The target was holo-[acyl-carrier-protein] synthase.

Target sequence: MQQVGIDIEEISRFENKTIENDSHFLNKIYTENELDYCFSNAQPARHLAARFCAKEAVVKALSNILNKNLSYSQIEILRRENGSPYVNLIGCEENIAIALSLSHDKDKAIAFVIANKL

Starting binder sequence: SEAELASIRKILDGGEALIKKNFPNPKAQARILKNLELFSAVALSNDVEKAAAAAESDEGSDENKEPDDDQ

Modelled complex:
């Protein structure tokens, strides 16, 4: 069974977020690995927005594949060595193949997800 | 299934419209439409592993630069 998800997010929603001041918000959405990566960059907002966008697209793609809802922190967006993104589903034992594309301009991020239950 | 493919095509067509509406910068739009084209081909062929290997991320390299606006 195959599904597709698409999401667009404003990067401005994530401007000026810091771990010091926004830990409650950030820890609800992101894993430690994701926060470590995002805040290692000069402009964390675009990376935070891209990952939130990806998580939303994954939720949309999984809506008819899974009988349960995953939290945003269970949908972990990581990078391969070549820089391509991939999805790690934490606490999900179903065999699901997920492909993800992330893009942005200076204002918005967009994510495309294809999910296939194996 | 034929119904599943029709649903996927509808979502991909909607995605093209969204990209044109939300990403007016021509270079960014062209790049993002190309990425959607690659994803569409994989979605219709049911080869998700191949799409992941071919996927683009303009989140960028560790150089942290905007792809099209800093020429």
């Amino acid at each position: 069974m195959q599904q597709v998800g698409i999401d667009i997010e404003e990067i401005s929603r994530f401007e000026n977020k810091t771990i010091e001041n926004d830990s409650h918000f950030l820890n609800k959405i992101y894993t430690e690995n994701e926060l470590d990566y995002c805040f290692s960059n000069a402009q964390p907002a675009r990376h935070l927005a891209a990952r939130f966008c990806a998580k939303e697209a994954v939720v949309k793609a999984l809506s008819n594949i899974l009988n349960k809802n995953l939290s945003y922190s269970q949908i972990e967006i990581l990078r391969r060595e070549n820089g391509s993104p991939y999805v790690n589903l934490i606490g999900c034992e179903e065999n699901i193949a997920i492909a993800l594309s992330l893009s942005h301009d200076k204002d918005k991020a967009i994510a495309f997800v294809i999910a296939n239950k194996l | 299934s034929e119904a599943e493919l029709a649903s996927i095509r509808k979502i991909l067509d909607g995605g093209e419209a969204l990209i044109k509406k939300n990403f007016p910068n021509p270079k960014a739009q062209a790049r993002i439409l190309k990425n959607l084209e690659l994803f569409s081909a994989v979605a219709l062929s049911n080869d998700v592993e191949k799409a992941a290997a071919a996927a683009e991320s303009d989140e960028g390299s560790d150089e942290n630069k905007e792809p099209d606006d800093d020429q």

All structures and outcomes were computed predictions, and none was confirmed by experiment.

## Candidate 1

I11E, F23A and A43V gave a far poorer predicted binder than the starting design. Originally, binder I11 lay against target V4 and I6, F23 against target I8, D105, K108 and I110, and A43 against target Q2 and I114. The candidate could not be placed reliably. Charging one hydrophobic contact and truncating another were plausible causes, but neither was isolated.

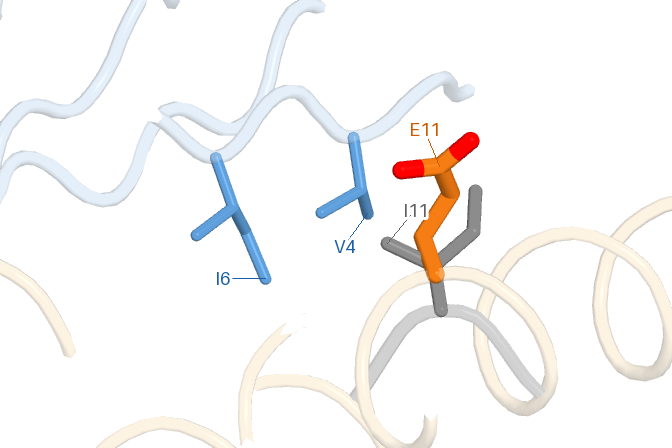
I11E beside target V4 and I6, with the old side chain gray, the new one orange and target residues blue. Throughout, dashed lines are the polar contacts of just the one model drawn; a bond that most other predictions lack is treated as absent in the text.

## Candidate 2

F23H, I32A and E56K made the design far less likely to bind, by the model. No dependable pose emerged. Binder E56 had only grazed the target, whereas I32 had covered target S103 and shared target I110 with F23. Losing nonpolar surface around that isoleucine seemed the likelier explanation.

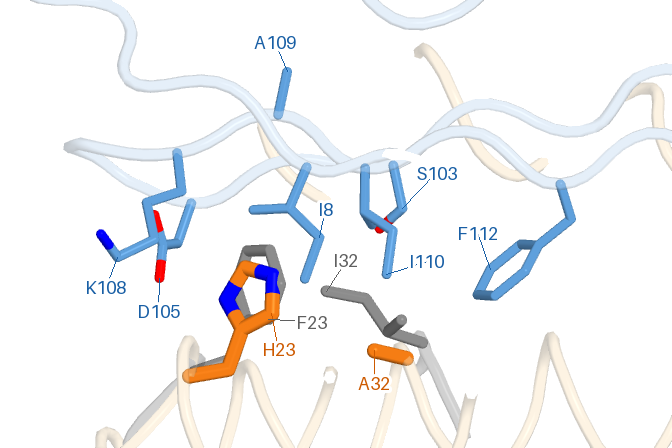
F23H and I32A with target I8, S103, D105, K108 and I110.

## Candidate 3

L18Y alone was expected to hurt. Tyrosine rested on target I8, which leucine had scarcely reached, but binder D58 lost its backbone hydrogen bond with target L102, and binder I32 and S57 left target S103 and P85, respectively. These losses may have outweighed the gains, including new contacts from binder E56 and E59.

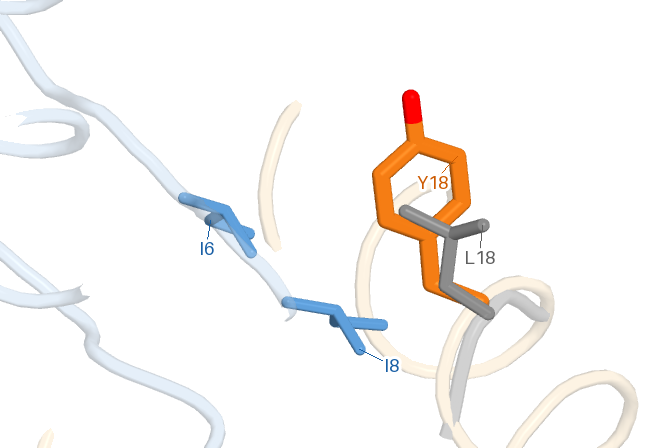
L18Y near target I6 and I8.

## Candidate 4

The pair E59D and N64E was predicted to destabilize the complex. Binder E59 had hydrogen-bonded to target H47 and formed a salt bridge with target R51. Aspartate kept neither, perhaps because it is one methylene shorter, while position 64 had no persistent contact in either form. The binder shifted, and its backbone pairing with target L102 broke.

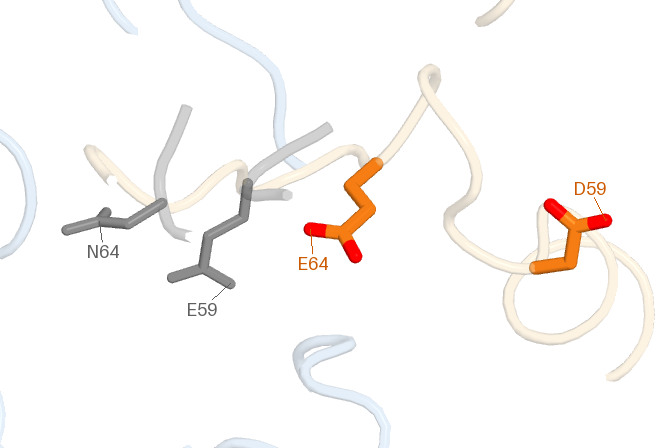
E59D and N64E, with the old binder overlaid on the new pose and no target residue near enough to draw.

## Candidate 5

Combining I11T, N22H and N46L produced a poorer predicted binder. T11 retained target V4 and I6, H22 added a backbone hydrogen bond to target K108, and position 46 traded a hydrogen bond to target N116 for packing against target Q2. The pose also moved, and binder D58 lost its bonds to the backbone of target L102 and H104, possibly the greater cost.

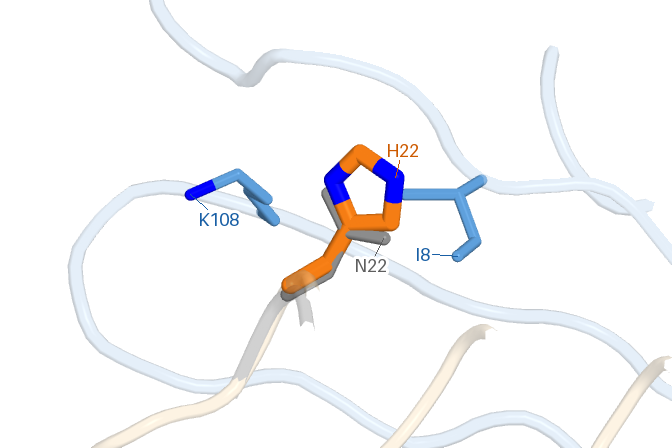
N22H beside target I8 and K108.

## Candidate 6

N64D left predicted binding essentially unchanged, so the starting design remained the current lead. Asparagine had no lasting partner and aspartate only brushed target N41, consistent with a peripheral loop position.

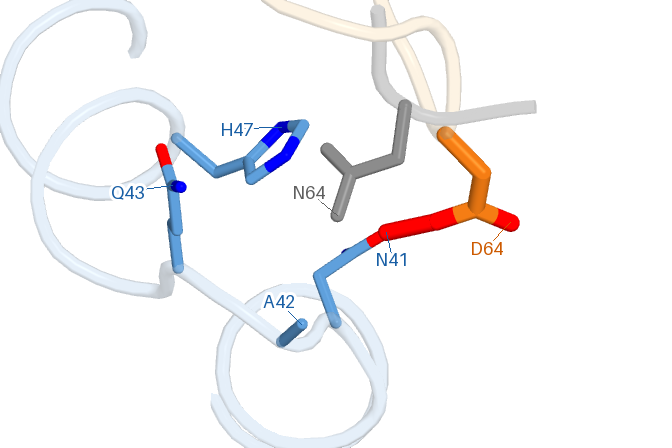
N64D with target N41, A42, Q43 and H47.

## Candidate 7

With I32M and S57V, the design was less likely to bind, by the model. Methionine kept target S103 and I110 and also reached H104, but valine gave up serine's contact with target P85. Neighboring binder D58 again lost its bonds to the target backbone, suggesting that this loop was easily dislodged.

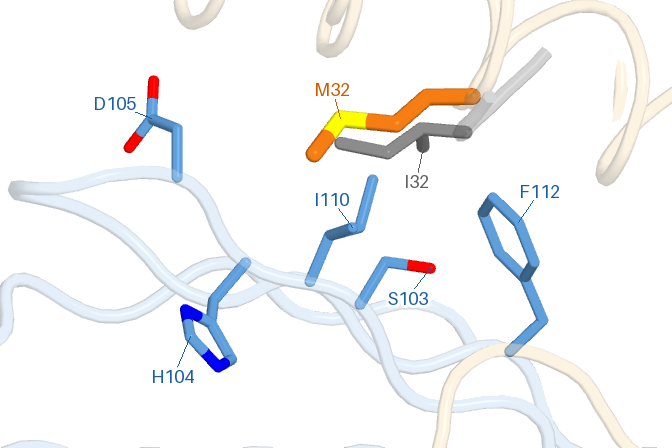
I32M among target S103, H104, D105, I110 and F112.

## Candidate 8

A51M was predicted to stabilize the complex, and this candidate became the current lead. Alanine, in the binder's third helix, had made only marginal contact with target A99. Methionine spread across target A97, I98, A99, I114 and N116, and its long, flexible side chain probably filled unused space over these largely nonpolar strand residues. Binder E56 also gained a backbone pairing with target L100.

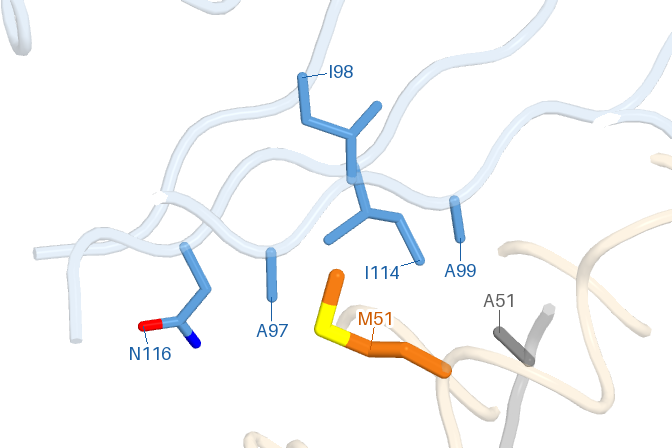
A51M against target A97, I98, A99, I114 and N116.

## Candidate 9

Added to the current lead, A43F and D58Y were expected to hurt and were not retained. Phenylalanine contacted target Q2, V4 and I114 but lacked alanine's backbone hydrogen bond to Q2. Binder D58 had engaged target L102, S103 and H104, whereas tyrosine met only S101. The shifted binder also lost E56's backbone pairings, so the added bulk apparently failed to compensate for lost hydrogen bonds.

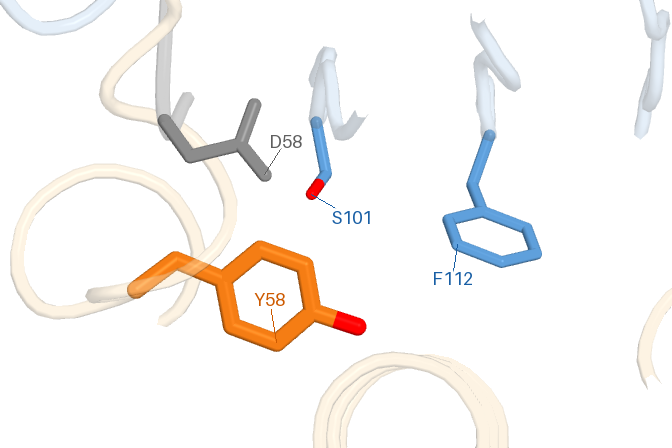
D58Y with target S101 and F112, the old binder overlaid on the new pose.

## Candidate 10

A54Y with G60Y yielded a better predicted binder, and both replacements joined M51 in the current lead. The small original residues had hardly reached the target. Y54 now lay on target A99 and S101, while the backbone of Y60, in the following loop, hydrogen-bonded to target S101. An aromatic ring may have suited the room above these short target side chains, but the pose shifted and neither replacement was tested alone.

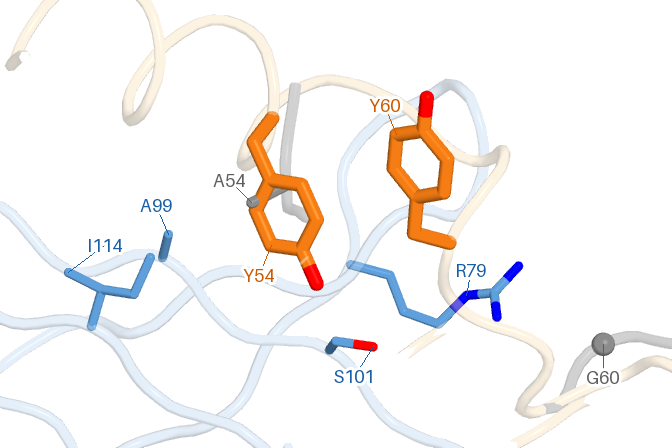
A54Y and G60Y with target R79, A99, S101 and I114.

## Candidate 11

N25R, N46L and A52R made the design more likely to bind, by the model, and all were carried forward. Loop position 25, previously unengaged, formed a salt bridge with target D105, despite the nearby positive charge of target K106. Position 46 exchanged a backbone hydrogen bond to target Q2 for packing, and position 52 went from no steady contact to grazing target L118. The salt bridge was a plausible but unisolated contributor. N46L had also appeared in candidate 5, with different partners and the opposite outcome.

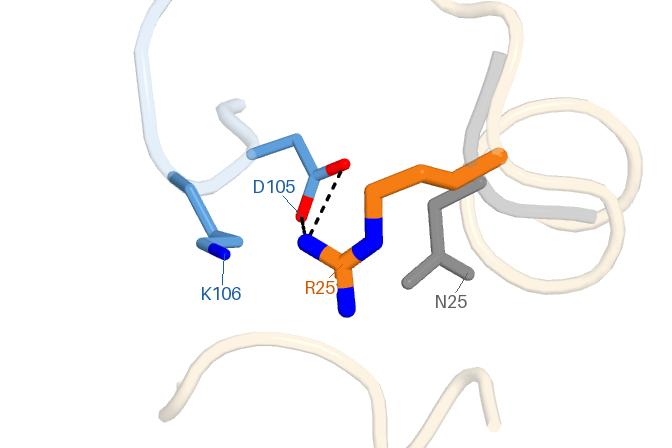
N25R beside target D105 and K106.

## Candidate 12

I11T and K65A were expected neither to help nor to hurt, and the current lead stood. Threonine, branched like isoleucine, preserved the contacts with target V4 and I6. Position 65 kept its backbone hydrogen bond to target H104, though not to target R46, suggesting little need for the lysine side chain.

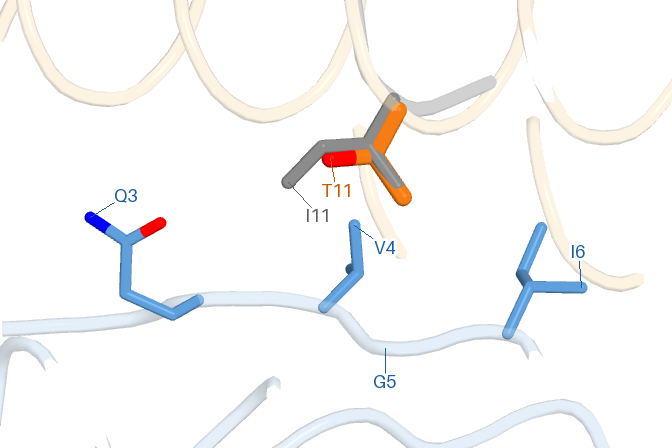
I11T with target Q3, V4, G5 and I6.

## Candidate 13

Y60I gave a comparable predicted binder and was not adopted. Both residues hydrogen-bonded to target S101 through their backbone, which implied that the aromatic ring was dispensable here.

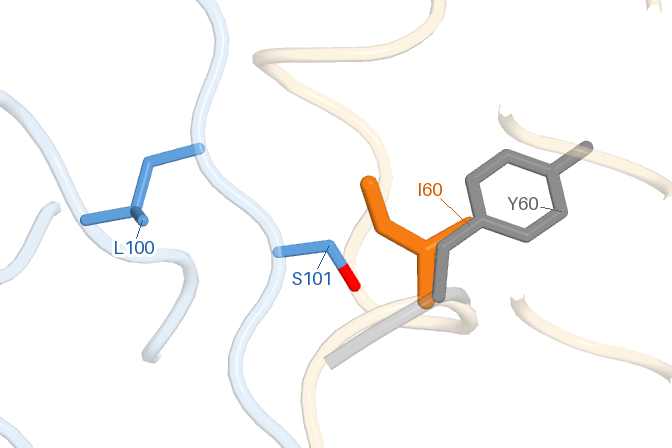
Y60I near target L100 and S101.

## Candidate 14

Together, A43L, V48T and Y54R were predicted to destabilize the complex greatly. Leucine, like phenylalanine earlier, added packing but lost the backbone hydrogen bond to target Q2. Threonine replaced valine's packing against target N116 and L118 with a hydrogen bond to N116, and arginine abandoned tyrosine's contacts with target S101. Crowding at position 43 and reduced coverage by the third helix could each have contributed.

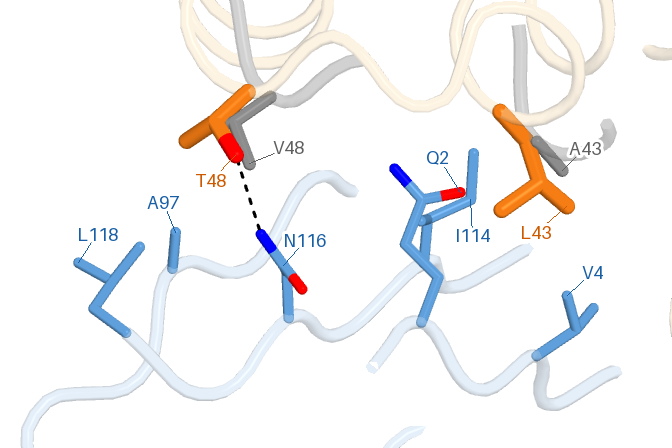
A43L and V48T with target Q2, V4, I114, N116 and L118.

## Candidate 15

After N22H and M51Q, the design was about as likely to bind, by the model, and neither replacement was kept. Histidine maintained asparagine's contacts with target I8 and K108 and added a backbone hydrogen bond to the latter. Glutamine lost methionine's coverage of target A97 through A99 but stayed on I114 and hydrogen-bonded to target Q2 and N116. Polar gains may have balanced the lost packing.

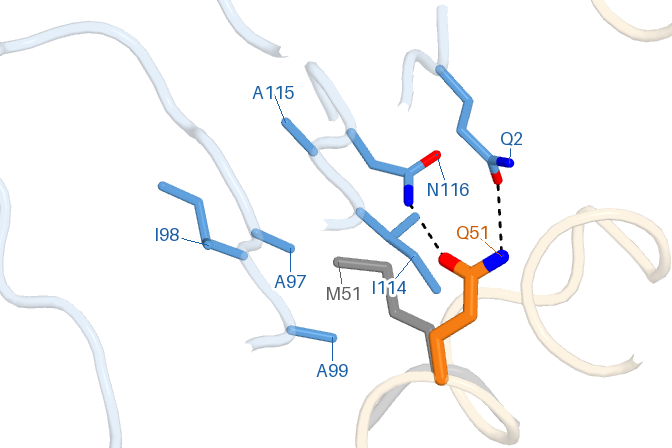
M51Q with target Q2, A97, I98, A99, I114 and N116.

## Candidate 16

L18M and D62Q had no appreciable effect on the predicted stability of the complex, and the current lead stayed. Methionine reached target I8 more fully than leucine. Glutamine lost aspartate's backbone pairing with target L102 but kept the bond to H104 and gained one to S103, perhaps an even exchange.

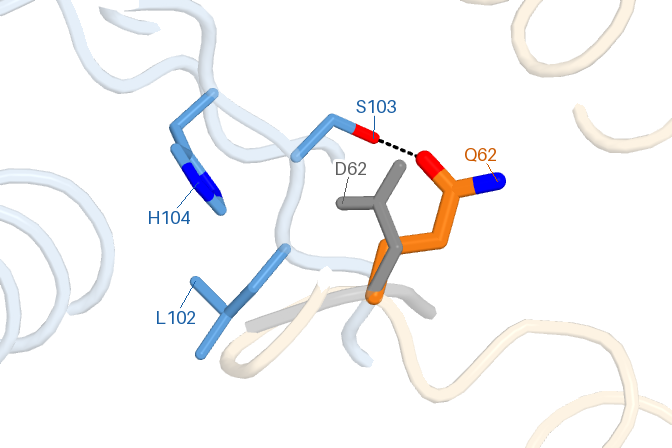
D62Q beside target L102, S103 and H104.

## Final design and target preferences

Candidate 11 was the best design overall and a far better predicted binder than the start. It carried N25R, N46L, A51M, A52R, A54Y and G60Y.

Final binder sequence: SEAELASIRKILDGGEALIKKNFPRPKAQARILKNLELFSAVALSLDVEKMRAYAESDEYSDENKEPDDDQ

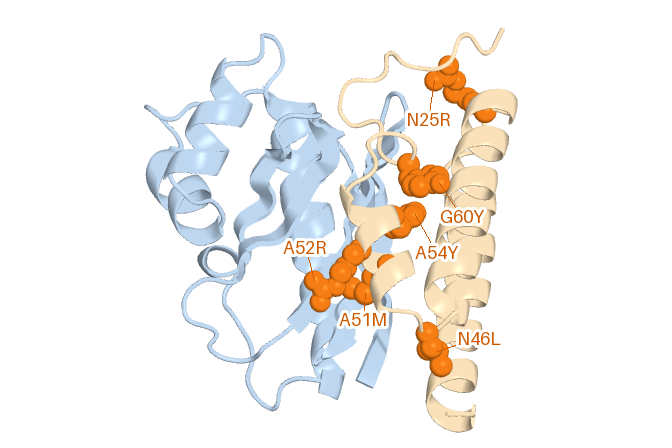
The final complex, with the target pale blue, the binder pale orange and side chains differing from the start as orange spheres.

The predictions favored broad hydrophobic coverage of the target's strands. Binder I8 and I11 covered target V4, binder I19, F23 and I32 met target I110, and binder L36 and F39 met target F112. Position 51 favored a long side chain over target I114, either methionine or, alongside N22H, glutamine. Tyrosine at 54 near target S101 and arginine at 25 near target D105 each belonged to a favored combination.

The binder's acidic loop supplied backbone hydrogen bonds along target S101 to H104 and a glutamate facing target H47 and R51, initially E59 and finally E63. Position 60 accepted isoleucine as well as tyrosine, and in the first helix position 11 accepted threonine in the final background.

The predictions disfavored combinations that charged binder position 11, shrank F23 or I32, enlarged A43, or made V48 and Y54 more polar. They also generally disfavored extra local packing when it came at the expense of the loop's hold on the target backbone.